Designing a minibinder against a putative quinol monooxygenase

The target is a putative quinol monooxygenase from Cyanophyceae.

Target sequence: MTVPTMHVVARIVAQAGCEEALRSALLALVEQTRQEPGCIRYDLFQNPADSTEFVTMEEWQDEAAIATHLAGEAVQSALAKCAPLLAKSPEIISYVKISA

Starting binder sequence: NNLQKIFGIVMLILPVVKAAADGGDEEFREAIRIVDEEIERYKGNPIMAEAYRRLRELAEKIHKDPGVDVDALLKEYRPYLAPAFAELLKQDQ

The two are predicted to dock like this:
Amino acid sequence: MTVPTMHVVARIVAQAGCEEALRSALLALVEQTRQEPGCIRYDLFQNPADSTEFVTMEEWQDEAAIATHLAGEAVQSALAKCAPLLAKSPEIISYVKISA
Amino acid sequence: NNLQKIFGIVMLILPVVKAAADGGDEEFREAIRIVDEEIERYKGNPIMAEAYRRLRELAEKIHKDPGVDVDALLKEYRPYLAPAFAELLKQDQ
């Protein structure tokens, strides 16, 4: 029996007027994160009906890969750039895929 | 469970830094109060308590000096904050 991969969805909302700055910071994070060991998938989405809303859809080999990512320099740099741009605290939730 | 606690660290760091940088004194005091609750909650875990104490110190530096380079401070503080993520994984067997 194999342990399923971990999926993460993060919802990140910019203050009005900060959309492009947030988009740029998150795209830089995507580029760096995709190179990390244990990162299977890391995609960034923007809500076409609400340009302030961004979502990452992520897949990781295991919890250790996620913890290493969150402790890493790429995330720490993104936190510094993103903190003043956000309307509210991000919502980050992990899932296990239950469909084939 | 452990993963949700790990996410909790990130979800706390961002609003604390934002409140310290952009908030008035009331928002800052509330952010500090929340961090102090985490320090007390983790008083039996030196790694976790130290991470939150350093977050508190970081927030104070940001709030006190509006011109401070937040990115540079976070880089300086990463060695104290990062171990909390690994500490929460140690409950695996």

All structures and outcomes here come from computed predictions, and none reflects a measurement of binding.

Step 1. The binder substitution F85N is predicted to destabilize the complex. F85, on binder helix 4, lies against target A67, L70 and A71. Asparagine trades this packing for a hydrogen bond to the backbone of target A67, probably a poor exchange on so nonpolar a patch. The starting sequence remains the working design.

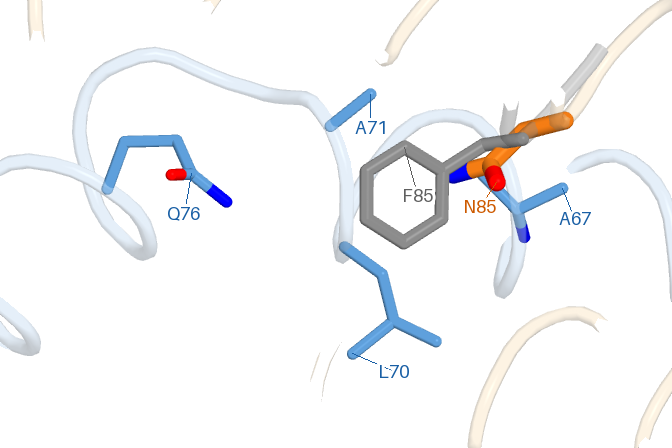
F85N beside target A67, L70 and A71, with the old side chain gray, the new one orange and target residues blue. Here and below, any dashes link polar atoms that lie close in one sampled model; some don't hold up in repeat predictions, and the text doesn't count them.

Step 2. F7Q+L81Y is disfavored by the calculation and dropped. F7, on binder helix 1, spans target V8, I66, L70 and I92 through S94, whereas glutamine only touches target I92 and hydrogen bonds to S94. Binder position 81 merely grazes the target either way, so the lost ring is the likelier cause.

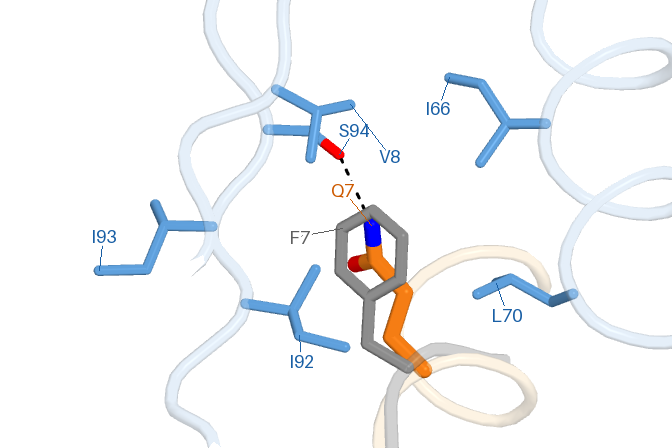
F7Q among target V8, I66, L70, I92, I93 and S94.

Step 3. With R78K+L89G, the modelled interface deteriorates, and neither is kept. On binder helix 4, R78 lies against target E73 and Q76, and L89 against target E63, A64 and A67. The variant cannot be placed reliably, so its contacts are unknown. Glycine may both remove packing and loosen the helix.

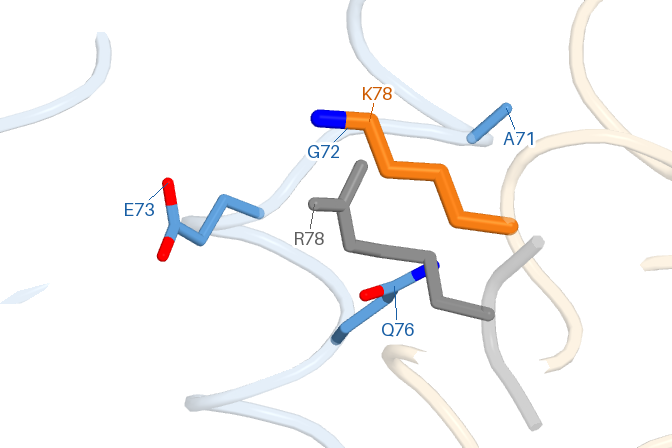
R78K near target A71, G72, E73 and Q76.

Step 4. V10Y+F85A weakens the modelled interaction and is set aside. Binder V10, on helix 1, touches target L70 and I92, sharing the former with binder F85. No dependable arrangement emerges for the variant. Tyrosine might crowd one side of target L70 while alanine uncovers another.

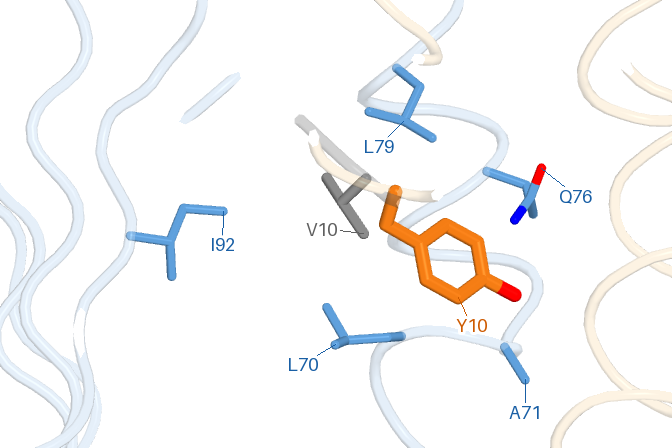
V10Y, laid onto the earlier design's pose, near target L70, L79 and I92.

Step 5. F7Y+F85L+L89R is disfavored by the calculation, leaving the working design unchanged. All three original side chains meet the target helix running from E63 to A71, and the variant's placement is uncertain. An added hydroxyl, a smaller side chain or a new charge could each disturb this largely nonpolar packing.

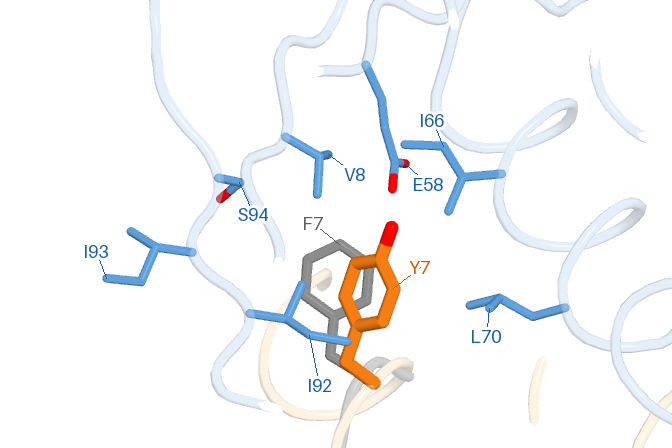
F7Y among target V8, E58, I66, L70 and I92.

Step 6. D71E is predicted to stabilize the complex. On binder helix 4, aspartate rests against target A80. Glutamate keeps that contact and also reaches target S77, touching it and forming a hydrogen bond. Since the charge is unchanged, the extra methylene probably supplies useful reach. D71E enters the working design.

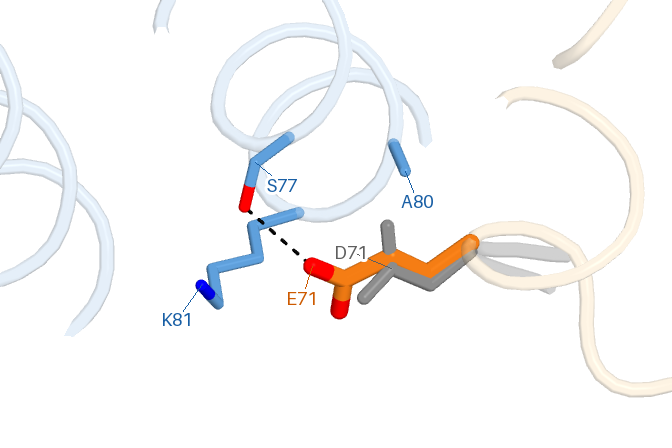
D71E beside target S77, A80 and K81.

Step 7. With F7Q+R78K, the modelled interaction gets much weaker, and both are discarded. Binder F7 fills its broad nonpolar site, while R78 in the working design hydrogen bonds to the backbone of target A71 and touches target Q76. The variant has no trustworthy placement. Both substitutions appeared in earlier setbacks, but neither is tested alone.

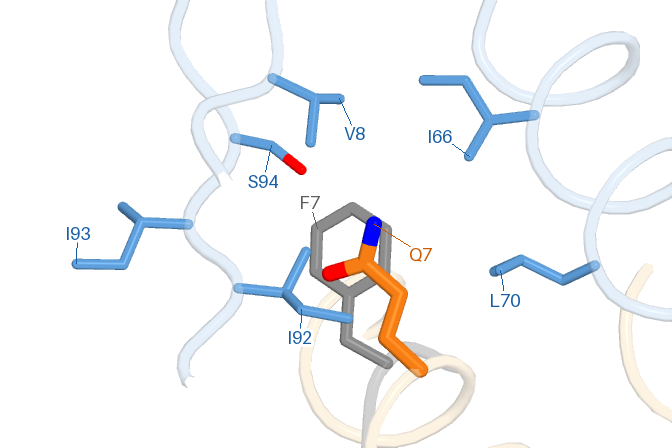
F7Q with target V8, I66, L70 and I92 through S94.

Step 8. F85N, now alongside binder E71, is strongly disfavored by the calculation. Where phenylalanine covers target A67, L70 and A71, asparagine only brushes the two alanines, and binder E71 loses its contacts with target S77. This second isolated test suggests that the patch needs substantial nonpolar cover, and F85 stays.

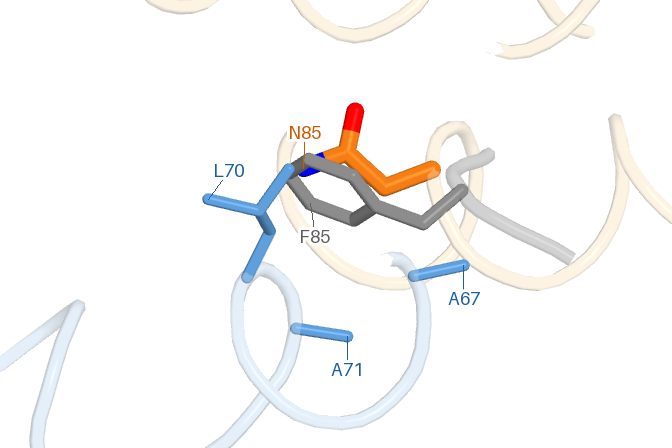
F85N facing target A67, L70 and A71.

Step 9. Q4M+M11A is predicted to destabilize the complex and is not retained. On binder helix 1, Q4 hydrogen bonds to the backbone of target S94, whereas methionine just skims target I92. Alanine at binder position 11 preserves a backbone hydrogen bond to target S89 but loses the packing against target P90 and I92. Either loss could matter.

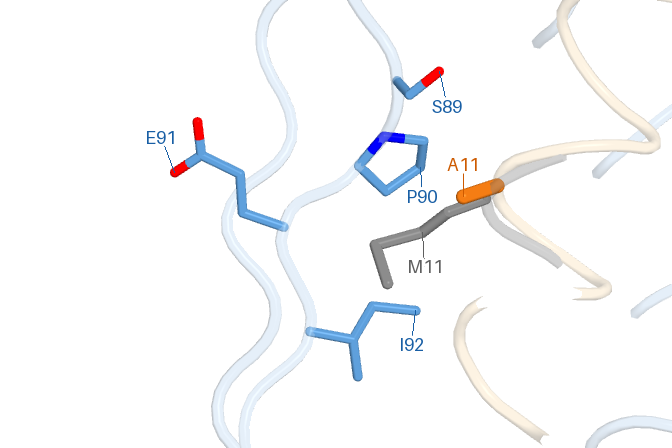
M11A beside target S89, P90, E91 and I92.

Step 10. Under M11Q+F85K, the modelled interface deteriorates sharply, so the working design stands. Binder M11 covers target P90 and I92, and binder F85 covers the patch around target L70. The new contacts cannot be assigned, but burying an amide and a charge on these surfaces would plausibly be costly.

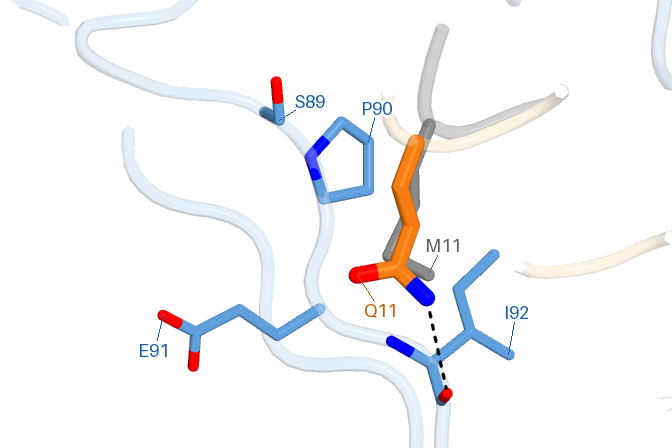
M11Q alongside target S89 through I92.

Step 11. L14V+Y52F strengthens the modelled interaction, and both are carried forward. On binder helix 1, valine keeps leucine's contacts with target L79, A83 and P90 but gives up L86. Binder I13 gains contact with target L79, and binder P15 with target S89, perhaps because the helix settles differently. Position 52, on binder helix 3, has no persistent target contact, though an indirect contribution is possible.

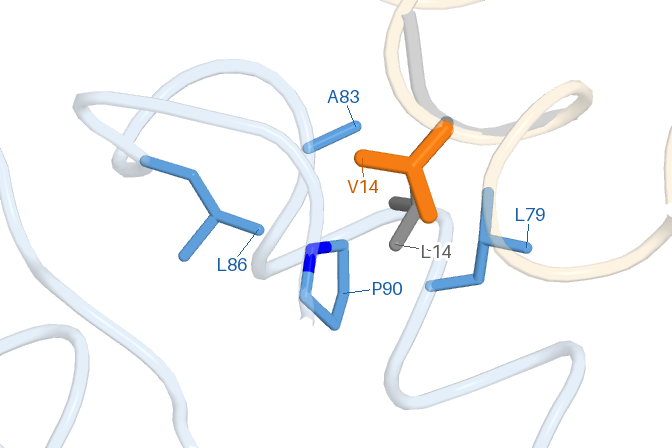
L14V among target L79, A83, L86 and P90.

Step 12. N1Y+V14I+K18M is predicted to destabilize the complex greatly and is dropped. Isoleucine regains target L86, and binder position 18, on helix 1, moves from target A83 to L86 and K88. The binder's first residue has no stable contact either way, and its E71 stops packing against target S77. These contacts do not explain so large a decline.

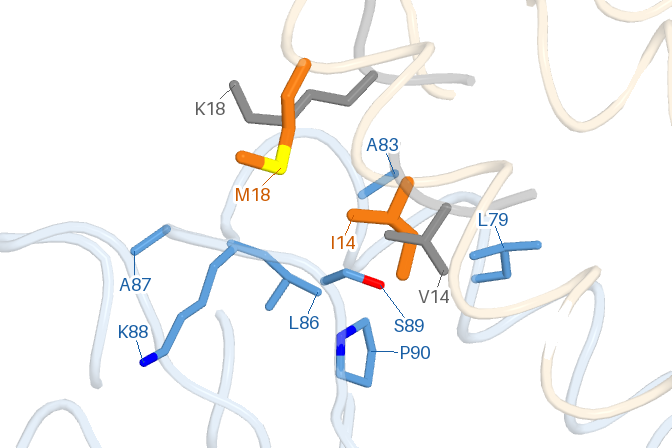
V14I and K18M near target L79, A83, L86, K88 and P90.

Step 13. With V14A+V17R, the modelled interaction gets weaker, and both valines stay. Each touches target L79 and A83 from binder helix 1, with V14 also reaching target P90. Alanine retains only target L79, arginine scarcely meets target Q76, and the binder shifts. Reduced nonpolar packing may let it slide.

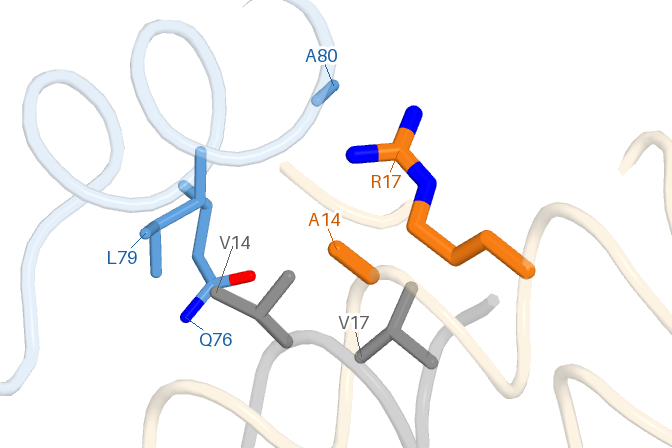
V14A and V17R near target Q76, L79 and A80, with the old binder laid onto the new pose.

Step 14. K18R+D22F+L74V leaves the modelled interaction about as strong as before and is not adopted. Binder K18 touches target A83, binder D22 grazes target P84, and binder L74 covers target L79 and A80. None of the replacements holds a steady contact. The binder repositions, its L3 leaving target E63 and I66 for V8 and I92, which may offset the losses.

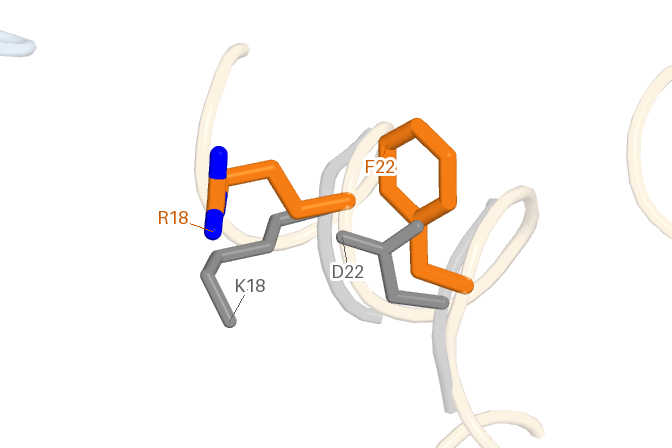
K18R and D22F, with the old binder laid onto the new pose and no target residue close enough to draw.

Step 15. Q4L+K18F is heavily disfavored by the calculation and discarded. In the working design, Q4 no longer has a lasting target contact, while K18 touches target A83. The variant cannot be positioned with confidence, and these sparse contacts leave the size of the effect unexplained.

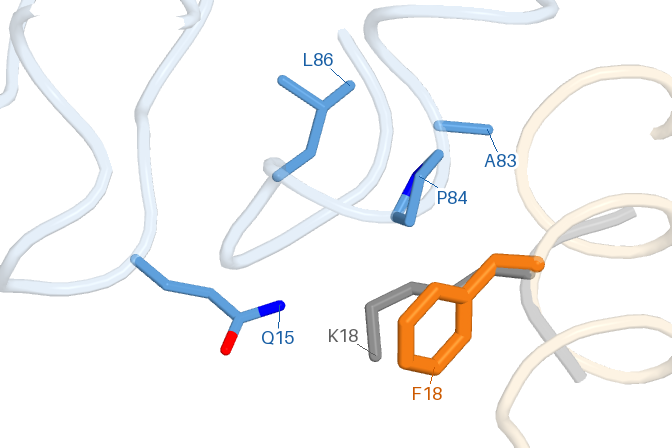
K18F, laid onto the earlier design's pose, near target Q15, A83, P84 and L86.

Step 16. L3A+V14A makes the modelled interaction far weaker, and neither is kept. On binder helix 1, L3 meets target E63 and I66, and V14 meets target L79, A83 and P90. No reliable complex is obtained. Trimming both to alanine probably removes support at two well-separated points along the helix.

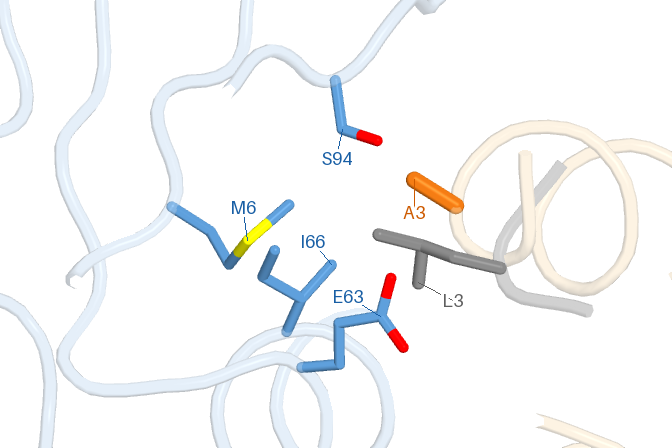
L3A near target M6, E63, I66 and S94.

Step 17. With N1S+P15D, the modelled interface improves, and both join the working design. Binder P15 rests against target S89, whereas aspartate hydrogen bonds to it, although binder M11 loses its backbone bond to that serine. A carboxylate suits this polar partner, and removing proline may also ease helix 1. Binder position 1 shows no persistent contact, but its contribution cannot be separated.

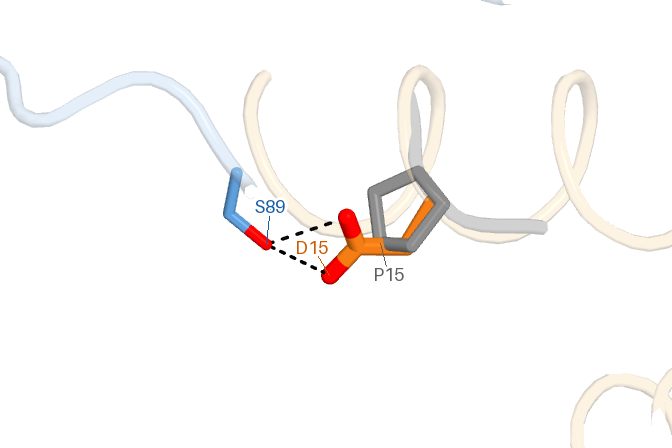
P15D beside target S89.

Step 18. I6F+V70Y is predicted to destabilize the complex severely and is set aside. On binder helix 1, phenylalanine lies against target A67 and L70, which isoleucine only brushed. On helix 4, tyrosine keeps target A80 and adds P84. However, binder F7, M11 and I13 lose target I66, I92 and L79, respectively, suggesting that the added bulk displaces established packing.

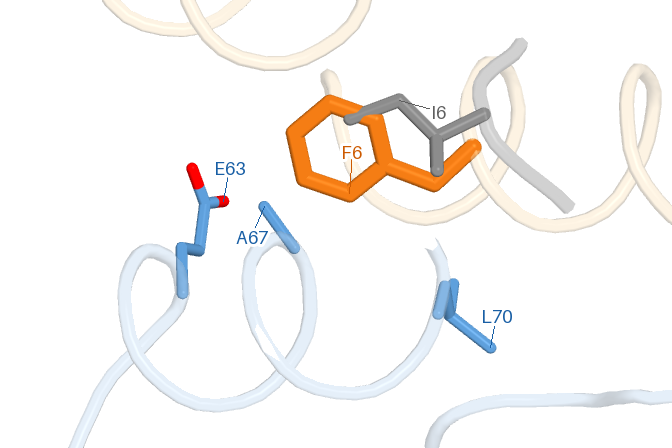
I6F near target E63, A67 and L70.

Step 19. I13E+G44D+R78V is favored by the calculation, and all three are kept. Binder R78 hydrogen bonds to the backbone of target A71 and touches target G72 and Q76; valine instead nestles against target A71, E73 and Q76. Glutamate at binder position 13 still touches target L79, presumably through its methylenes, and binder loop position 44 has no steady contact. Compact packing or the more negative charge may help, but no substitution is isolated.

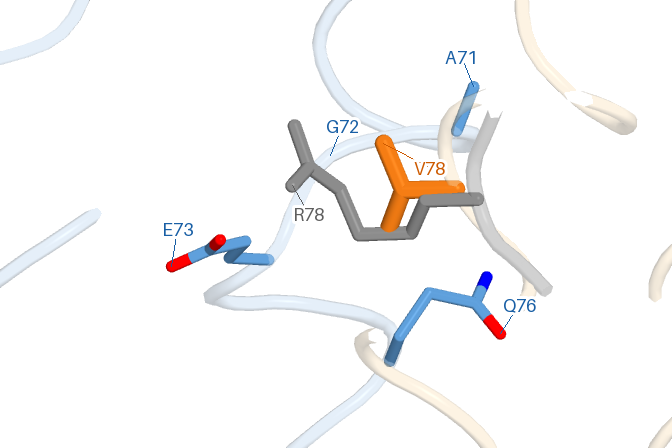
R78V beside target A71, G72, E73 and Q76.

The best design overall carries N1S+I13E+L14V+P15D+G44D+Y52F+D71E+R78V. The calculation strongly favors it over the start, and its interface is confidently predicted.

Final binder sequence: SNLQKIFGIVMLEVDVVKAAADGGDEEFREAIRIVDEEIERYKDNPIMAEAFRRLRELAEKIHKDPGVDVEALLKEYVPYLAPAFAELLKQDQ

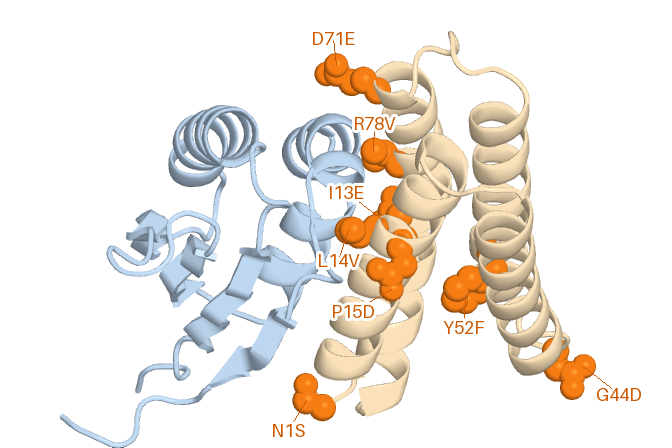
The whole final complex, with the target pale blue, the binder pale orange and side chains that differ from the start as orange spheres.

The predictions favor a nonpolar face built from binder helices 1 and 4. Phenylalanine at binder position 85, over target A67, L70 and A71, has the most direct support. Combined substitutions also point to keeping binder F7, which bridges a target helix and the neighboring strands, and the nonpolar side chains of binder L3, V10, M11 and L89. Around target L79 and A83, valines at binder positions 14 and 17 appear to suit the space.

Around this core, the predictions favor glutamate at binder position 71, long enough to hydrogen bond to target S77. Aspartate at binder position 15, paired with target S89, and valine at binder position 78 are favored in company with other substitutions. The calculation generally disfavors variants that make the core polar, trim its side chains to alanine or glycine, or add aromatic bulk at binder positions 6, 10 and 70.